# Mutating a minibinder against an archaeal helix-turn-helix protein

The target was an archaeal helix-turn-helix type 11 domain-containing protein.

Target sequence: MTDPVETIAMRLRDQPDRPFSVLDAAEELGLARDRTTTTIEVLARRDGFFDLGGGRMIFSSDADRVAYEIFRSEAPNITYEEYQRYRDDPHILMRMSRDRDVADRANPEKRLRELMKEKDRGNRF

Starting binder: SSLEEDERYFRRVRRPLERIIGELREIIAIVEEMEDEAREEGDDEDEEEVFDILVLLKTAKIAARVALTVLEIWIERKRRQ

Folding the sequences together gives this model.
């Protein structure tokens, strides 16, 4: 059973750059009004959606894409899907990034394949 | 507000943000040296504690960089009106 808060978050991400009625979505999912107010606060604080008032929120795709690109510059080897899934827990993301970097350095066959690709393409950096 | 007024506010915010980002970069570099030393000494407990500190510092730096970049996008959009 999917958590109603997570359902609303997914719907917000699926409708970028448009006002989204969290109030209407919460009513559809059966949340009480006081739980709806708490849900809006969680979504704003934890997930970075902007509170427009009146039970409406918006997901800004420009801000989210910028945040991911900057995050990836500090913690490489993280996909956008992973960033979105764990965005309120940067320790998990940075541990994943660290572990993947260690694995890449320990895989000589992968390093050799990457070197052979660069040689074949005539890399001129 | 006018474009000139918005430009003034942007400049007043940009400089402190850039300063904060720069100082965090310097602090992170020092803490990374601490992590390297803990690793060389084989002190796994200290290494994990330092990593947790690095996560916090990098998270703060990322937040400041995002704020600055979003403000730059916002003011650039206004310039093109």
């Amino acid at each position: 059973m999917t958590d109603p808060v997570e359902t609303i978050a997914m719907r917000l991400r699926d409708q970028p750059d448009r006002p989204f009625s969290v109030l209407d979505a919460a009513e559809e999912l059966g949340l009480a009004r006081d739980r709806t107010t708490t849900t809006i606060e969680v979504l704003a604080r934890r997930d970075g959606f902007f509170d427009l008032g009146g039970g409406r929120m918006i997901f800004s795709s420009d801000a989210d894409r910028v945040a991911y690109e900057i995050f990836r510059s500090e913690a490489p080897n993280i996909t956008y899907e992973e960033y979105q899934r764990y965005r309120d827990d940067p320790h998990i993301l940075m541990r994943m990034s660290r572990d993947r970097d260690v694995a890449d350095r320990a895989n000589p066959e992968k390093r050799l394949r990457e070197l052979m690709k660069e040689k074949d393409r005539g890399n001129r950096f | 507000s006018s474009l000139e007024e918005d430009e003034r506010y942007f400049r007043r915010v940009r400089r402190p943000l850039e300063r904060i980002i720069g100082e965090l970069r310097e602090i992170i570099a020092i803490v990374e040296e601490m992590e390297d030393e803990a690793r060389e000494e084989g002190d796994d407990e200290d290494e994990e504690e330092v990593f947790d500190i690095l996560v916090l510092l990098k998270t703060a730096k990322i937040a400041a960089r995002v704020a600055l970049t979003v403000l730059e996008i916002w003011i650039e959009r206004k310039r093109r009106q």

All structures and effects on binding here were computed predictions, not measurements.

## Candidate 1

K61L, I62F and I73E, made in the binder's second helix, were together predicted to be strongly deleterious. In the starting design, the first reference, K61 formed a salt bridge with target E74, I62 lay against target F71 and E74, and I73 had no steady partner. Leucine cannot keep that bridge, which may have mattered, but the model could not place this binder reliably.

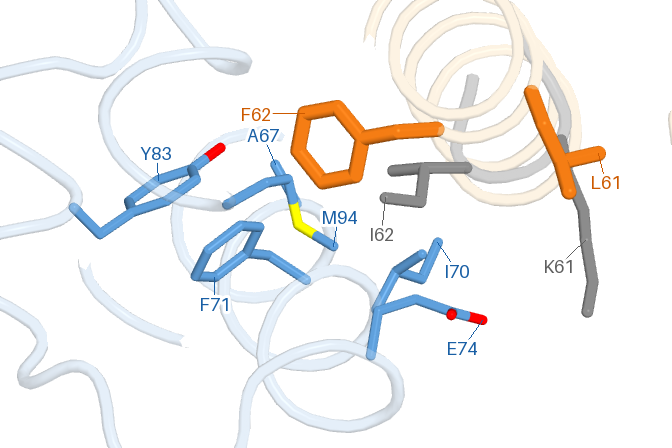
I62F and K61L near target F71 and E74, with old side chains gray, new ones orange and target residues blue. Throughout, dashed lines are the polar contacts of just the one model drawn; the text counts only contacts that most of the models share.

## Candidate 2

With V55T, I62N and V66I, the binder was far less likely to bind, by the model, and its position became uncertain. V55 had rested against target H91 and M94, and the binder's V66 against target A67. Threonine and asparagine put polar groups where hydrocarbon had met the target, a plausible cost, while isoleucine needed extra room.

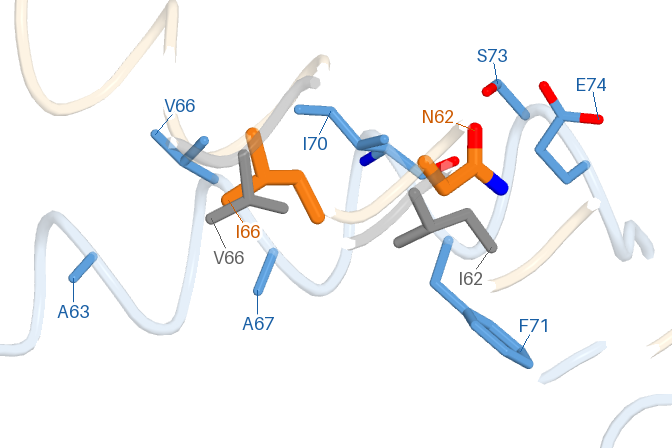
I62N and V66I overlaid on the reference pose, near target A67, F71 and E74.

## Candidate 3

The combination of D52T, I62L and R65S was predicted to be deleterious. D52 had hydrogen-bonded to target H91, while R65 lay along target I70, hydrogen-bonded to S73 and paired with E74. No dependable pose emerged, but serine has neither arginine's reach nor its charge, and leucine reshaped the side chain facing target F71.

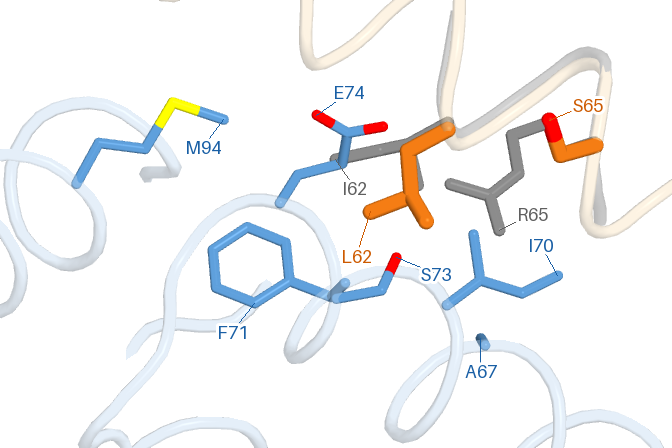
I62L and R65S overlaid on the reference pose, near target I70, F71, S73 and E74.

## Candidate 4

E35L, K61Q and V66F made predicted binding much less likely, leaving no trustworthy complex. The first two removed the charges behind salt bridges, from E35 in the binder's first helix to target R98 and from K61 to target E74. Phenylalanine may also have been too bulky against target A67.

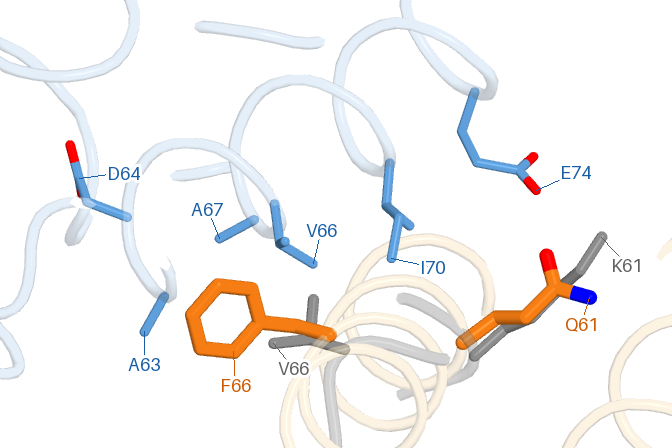
V66F and K61Q overlaid on the reference pose, near target A67 and E74.

## Candidate 5

D46E, F51Q and I62Y were predicted to be strongly beneficial, and this candidate became the reference. Where I62 had met target F71 and E74, tyrosine nestled among I70, F71, P90 and M94 and hydrogen-bonded to Y83 and the backbone of A67. A ring tipped with a hydroxyl suits such a site, mostly nonpolar but with polar partners in reach.

Binder F51 had lain across target H91, M94, R95 and R98, whereas glutamine only grazed R98, V102 and R105. Position 46 had no steady contact either way. Binder D52 took over from E48 in pairing with target R95. The tyrosine looked like the main gain, though it was never tested alone.

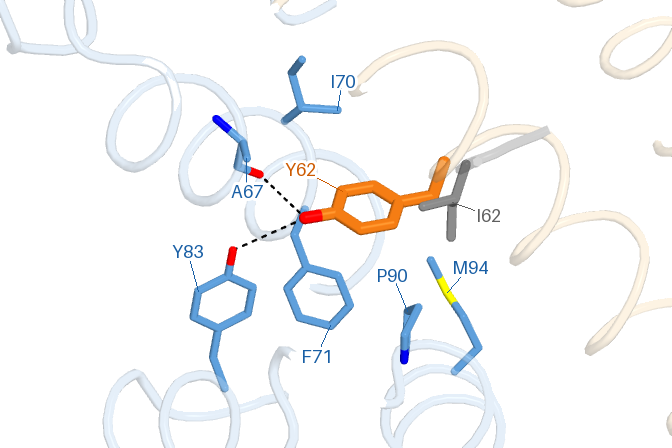
I62Y among target A67, I70, F71, Y83, P90 and M94, with the old binder overlaid on the new pose.

## Candidate 6

The model judged a binder carrying R14M, E35D and I73V far less likely to bind. In the new reference, R14 leaned on target R45 despite their like charges, and E35 bridged to target R98 and R105. Methionine and the shorter aspartate kept none of this, and binder E18 also lost its bridge to R45. Valine retained I73's contacts with target F50 and A63 but not S61. Even changes that preserved chemical character seemed to cost reach.

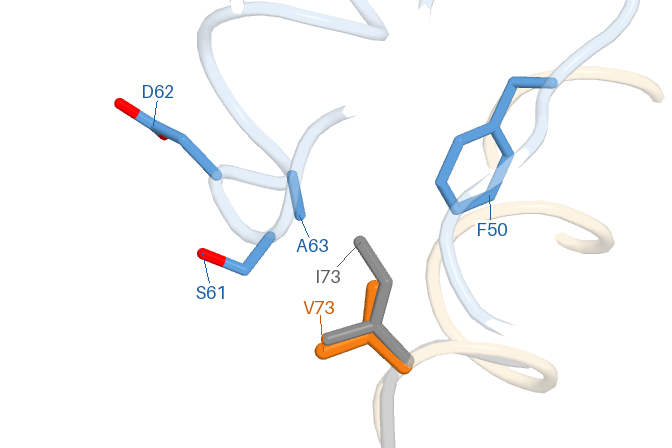
I73V beside target F50, S61 and A63.

## Candidate 7

R39V, L54W and V55I came out as deleterious in the prediction. Valine removed binder R39's positive charge from near target R98 and R105, tryptophan lay against R98 where leucine had only brushed it, and binder K58 gained a bridge to target E74. However, I55 contacted only target R95, where V55 had also met M94 and R98. That poorer fit may have outweighed the apparent gains.

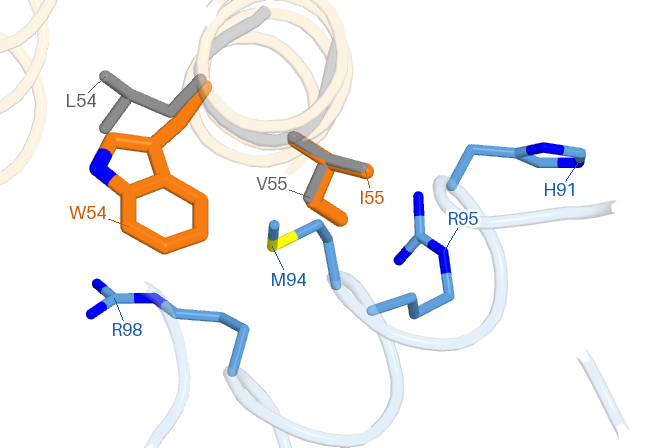
V55I and L54W near target M94, R95 and R98.

## Candidate 8

For V55E, T59A and I73V, the predicted effect was strongly deleterious, with no settled binding position. Glutamate might seem a match for target R95 and R98, but it replaced a compact nonpolar group that also touched M94. Alanine trimmed the threonine resting on target P90 and H91, and valine shortened the side chain at F50. Lost nonpolar contact was a plausible common thread.

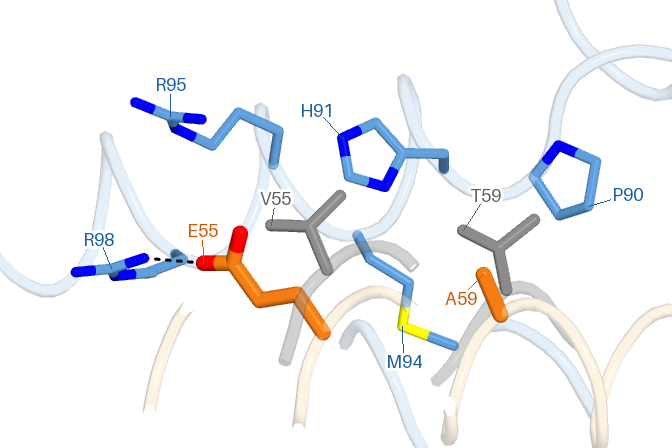
V55E and T59A near target P90, H91, M94, R95 and R98.

## Candidate 9

Q51F and Y62I restored two starting residues, alongside K61H. By the model, this binder was much less likely to bind. F51 regained target M94, R95 and R98, but I62 reached only F71 and E74, without tyrosine's hydrogen bonds. Histidine merely skimmed target E74, where lysine had formed a salt bridge. New bridges from binder E47 and E48 to target R98 and R95 did not compensate. This supported a role for Y62 without isolating it.

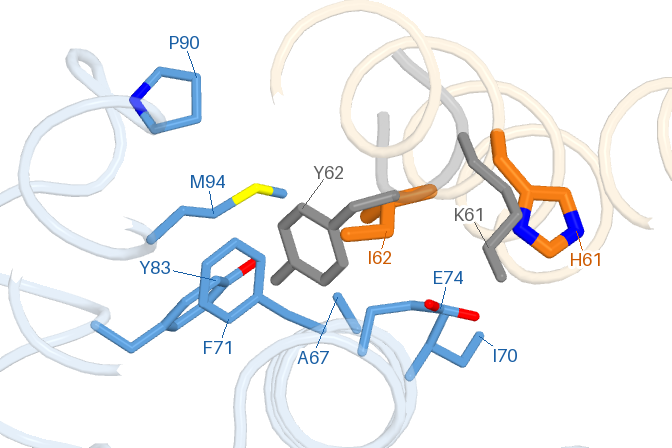
Y62I and K61H near target F71, E74, Y83 and M94.

## Candidate 10

D52E, K61R and I73Y were predicted to be highly deleterious, and the binder could not be placed with confidence. The first two kept the charges that paired with target R95 and E74 but lengthened the side chains. Tyrosine brought a large ring to the spot beside target F50, S61 and A63, so crowding was one possible cause.

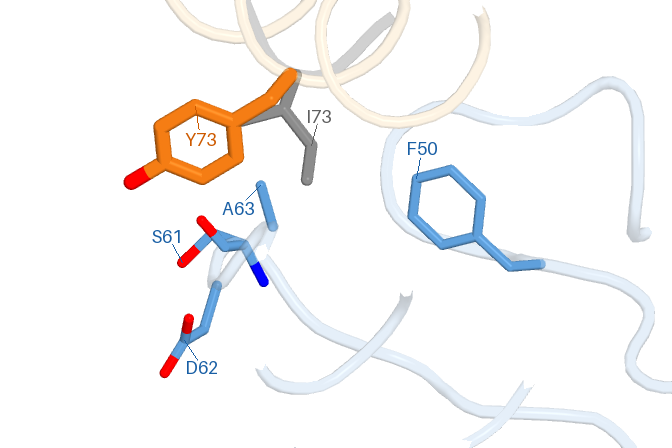
I73Y overlaid on the reference pose, near target F50, S61 and A63.

## Candidate 11

Predicted binding became far less likely with R14E, E72D and E76P. Glutamate 14 made no steady contact with target R45, despite now having the opposite charge. Aspartate 72 still touched target F50, but proline 76 lost the contact with target D47 and may have distorted the helix. Salt bridges from binder E18, E35 and R79 to target R45, R98 and D47, respectively, also vanished.

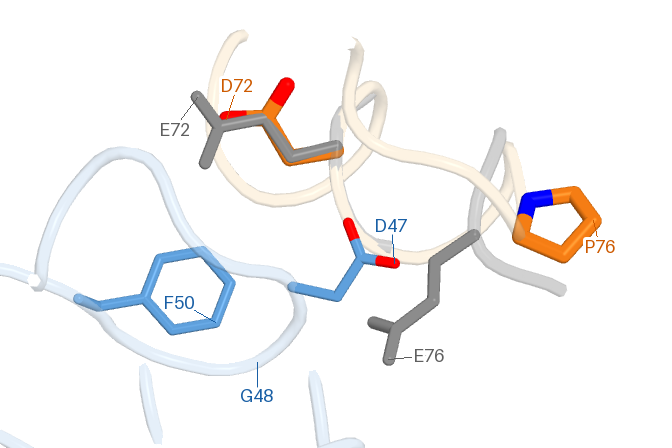
E72D and E76P near target D47, G48 and F50.

## Candidate 12

V55F, Y62H and T69D together had a strongly deleterious predicted effect and gave no credible pose. Phenylalanine added bulk against target M94, R95 and R98, and histidine was probably too short to reproduce tyrosine's hydrogen bonds. Aspartate put a charge where T69 had met the nonpolar target residues F50 and V66.

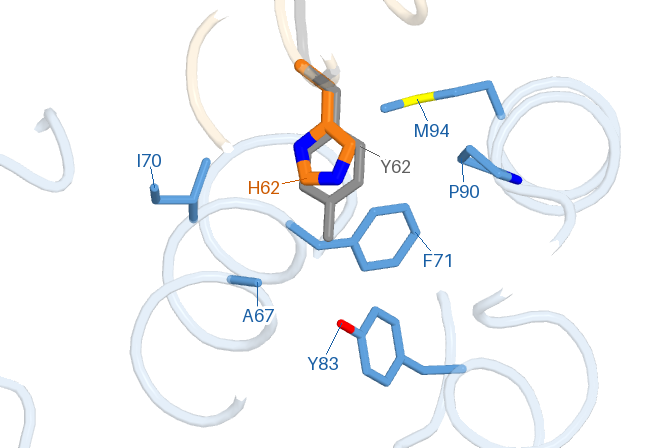
Y62H overlaid on the reference pose, near target A67, F71, Y83 and M94.

## Candidate 13

The binder with E18I, K61S and T69I was much less likely to bind, according to the model, which left its placement unresolved. The first two mutations removed the charges pairing with target R45 and E74. Isoleucine 69 could in principle suit target F50 and V66, but any benefit or clash was hidden among the other changes.

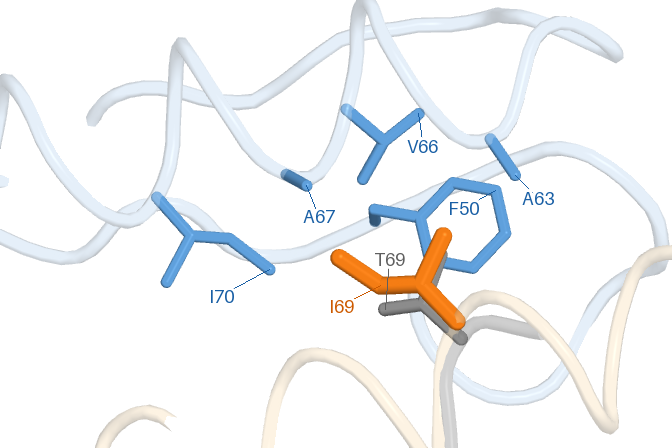
T69I overlaid on the reference pose, near target F50 and V66.

## Candidate 14

E23A, L56P and E72K were predicted to be beneficial, and were carried forward as the new reference. E72 had simply rested on target F50. Lysine kept that contact and hydrogen-bonded to the target backbone at A44, R46 and F49, where a helix gives way to a loop and strand. Backbone carbonyl oxygens are natural partners for lysine's positive tip and poor ones for glutamate.

Binder R65 and E76 gained backbone hydrogen bonds to target L52 and G48, and binder D52 replaced E35 in pairing with target R98. Positions 23 and 56 had no steady target contact before or after, so the contacts did not reveal their contribution. K72 was the likeliest source of the gain, though not an isolated one.

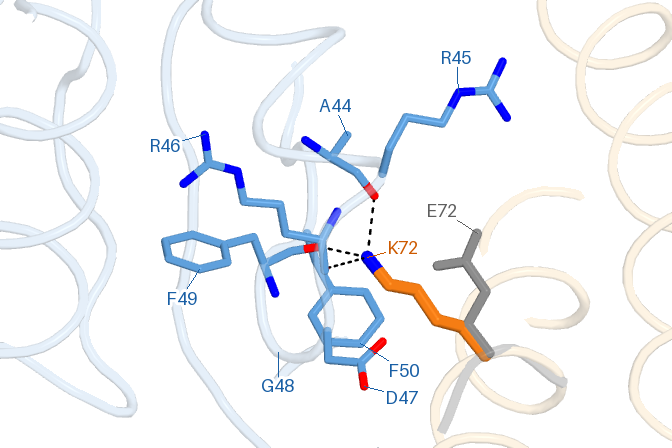
E72K beside target A44, R46, F49 and F50.

## Candidate 15

With K72A, I73L and E76G, the prediction was strongly deleterious and the pose unreliable. Alanine could not make lysine's hydrogen bonds to the target backbone, and leucine altered the shape facing target F50 and A63. Glycine removed the side chain beside target D47 and G48, and may have loosened the helix.

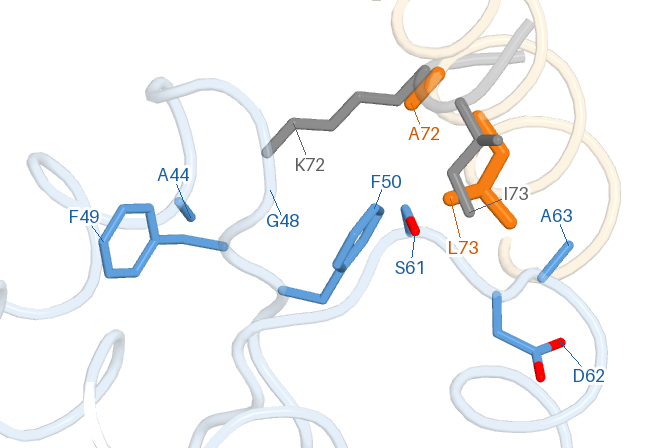
K72A and I73L overlaid on the reference pose, near target A44, F49, F50 and A63.

## Candidate 16

V55Q, K58M and K72N left the binder far less likely to bind, by the model, with no convincing arrangement on the target. K58 had only just reached target M94, so the other mutations had more contact to lose. Glutamine replaced the compact valine against M94, while asparagine, short and uncharged, probably could not span the target backbone sites that K72 had engaged.

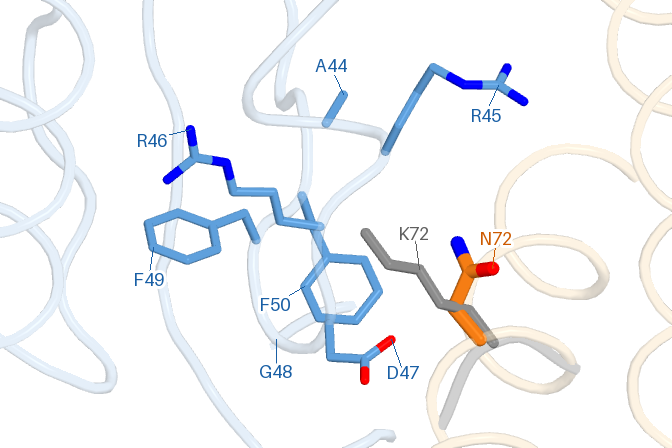
K72N near target A44, R46, F49 and F50.

## Candidate 17

E18D, Y62D and R79L were predicted to be severely deleterious, and no pose could be trusted. Aspartate 62 replaced the ring with a small charged group facing target I70, F71, P90 and M94, a likely mismatch. E18D shortened the partner of target R45, and R79L removed the charge that had paired with target D47.

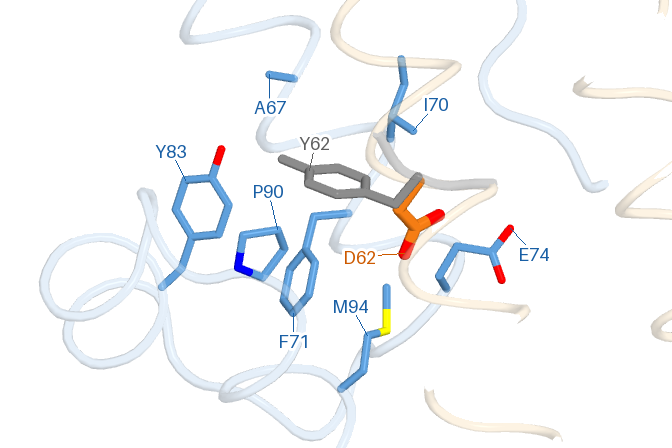
Y62D overlaid on the reference pose, near target I70, F71, Y83, P90 and M94.

## The final design

Candidate 14 was the best overall, with a confidently modelled interface and a much better predicted chance of binding than the start. It carried E23A, D46E, F51Q, L56P, I62Y and E72K.

Final binder: SSLEEDERYFRRVRRPLERIIGALREIIAIVEEMEDEAREEGDDEEEEEVQDILVPLKTAKYAARVALTVLKIWIERKRRQ

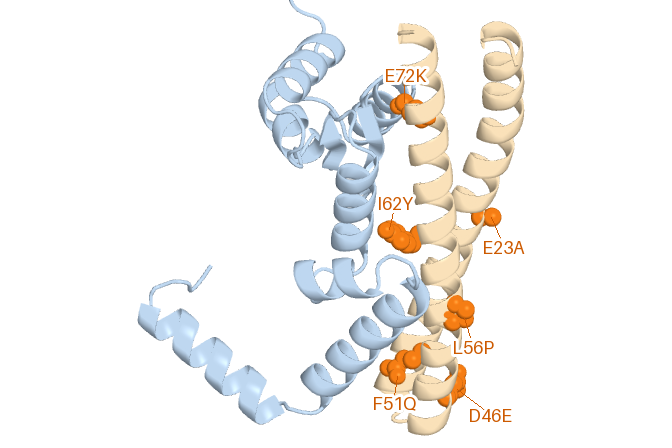
The final complex, with the target pale blue, the binder pale orange and side chains that differ from the start as orange spheres.

## What this target wants

The predictions favored two anchors on the binder's second helix. One was tyrosine at 62, filling the site lined by target I70, F71, P90 and M94 while hydrogen-bonding to Y83 and the A67 backbone. The other was lysine at 72, lying on target F50 and reaching the backbone of A44, R46 and F49.

Around them, the model preferred modest, uncharged side chains: V55 against target M94, R95 and R98, T59 at P90 and H91, V66 at A67, T69 at F50 and V66, and I73 at F50 and A63. Charged residues completed the interface, with binder K61 and R65 pairing with target E74, R79 with D47, and the acidic E18, E35 and D52 with R45, R105 and R98.

The predictions argued against replacing either anchor, removing those salt bridges, or adding bulk or charge at the snug positions. Even conservative swaps at 55, 61 and 73 appeared only in less favored candidates. Because mutations always came in threes, these preferences were firmer as a pattern than for any single residue.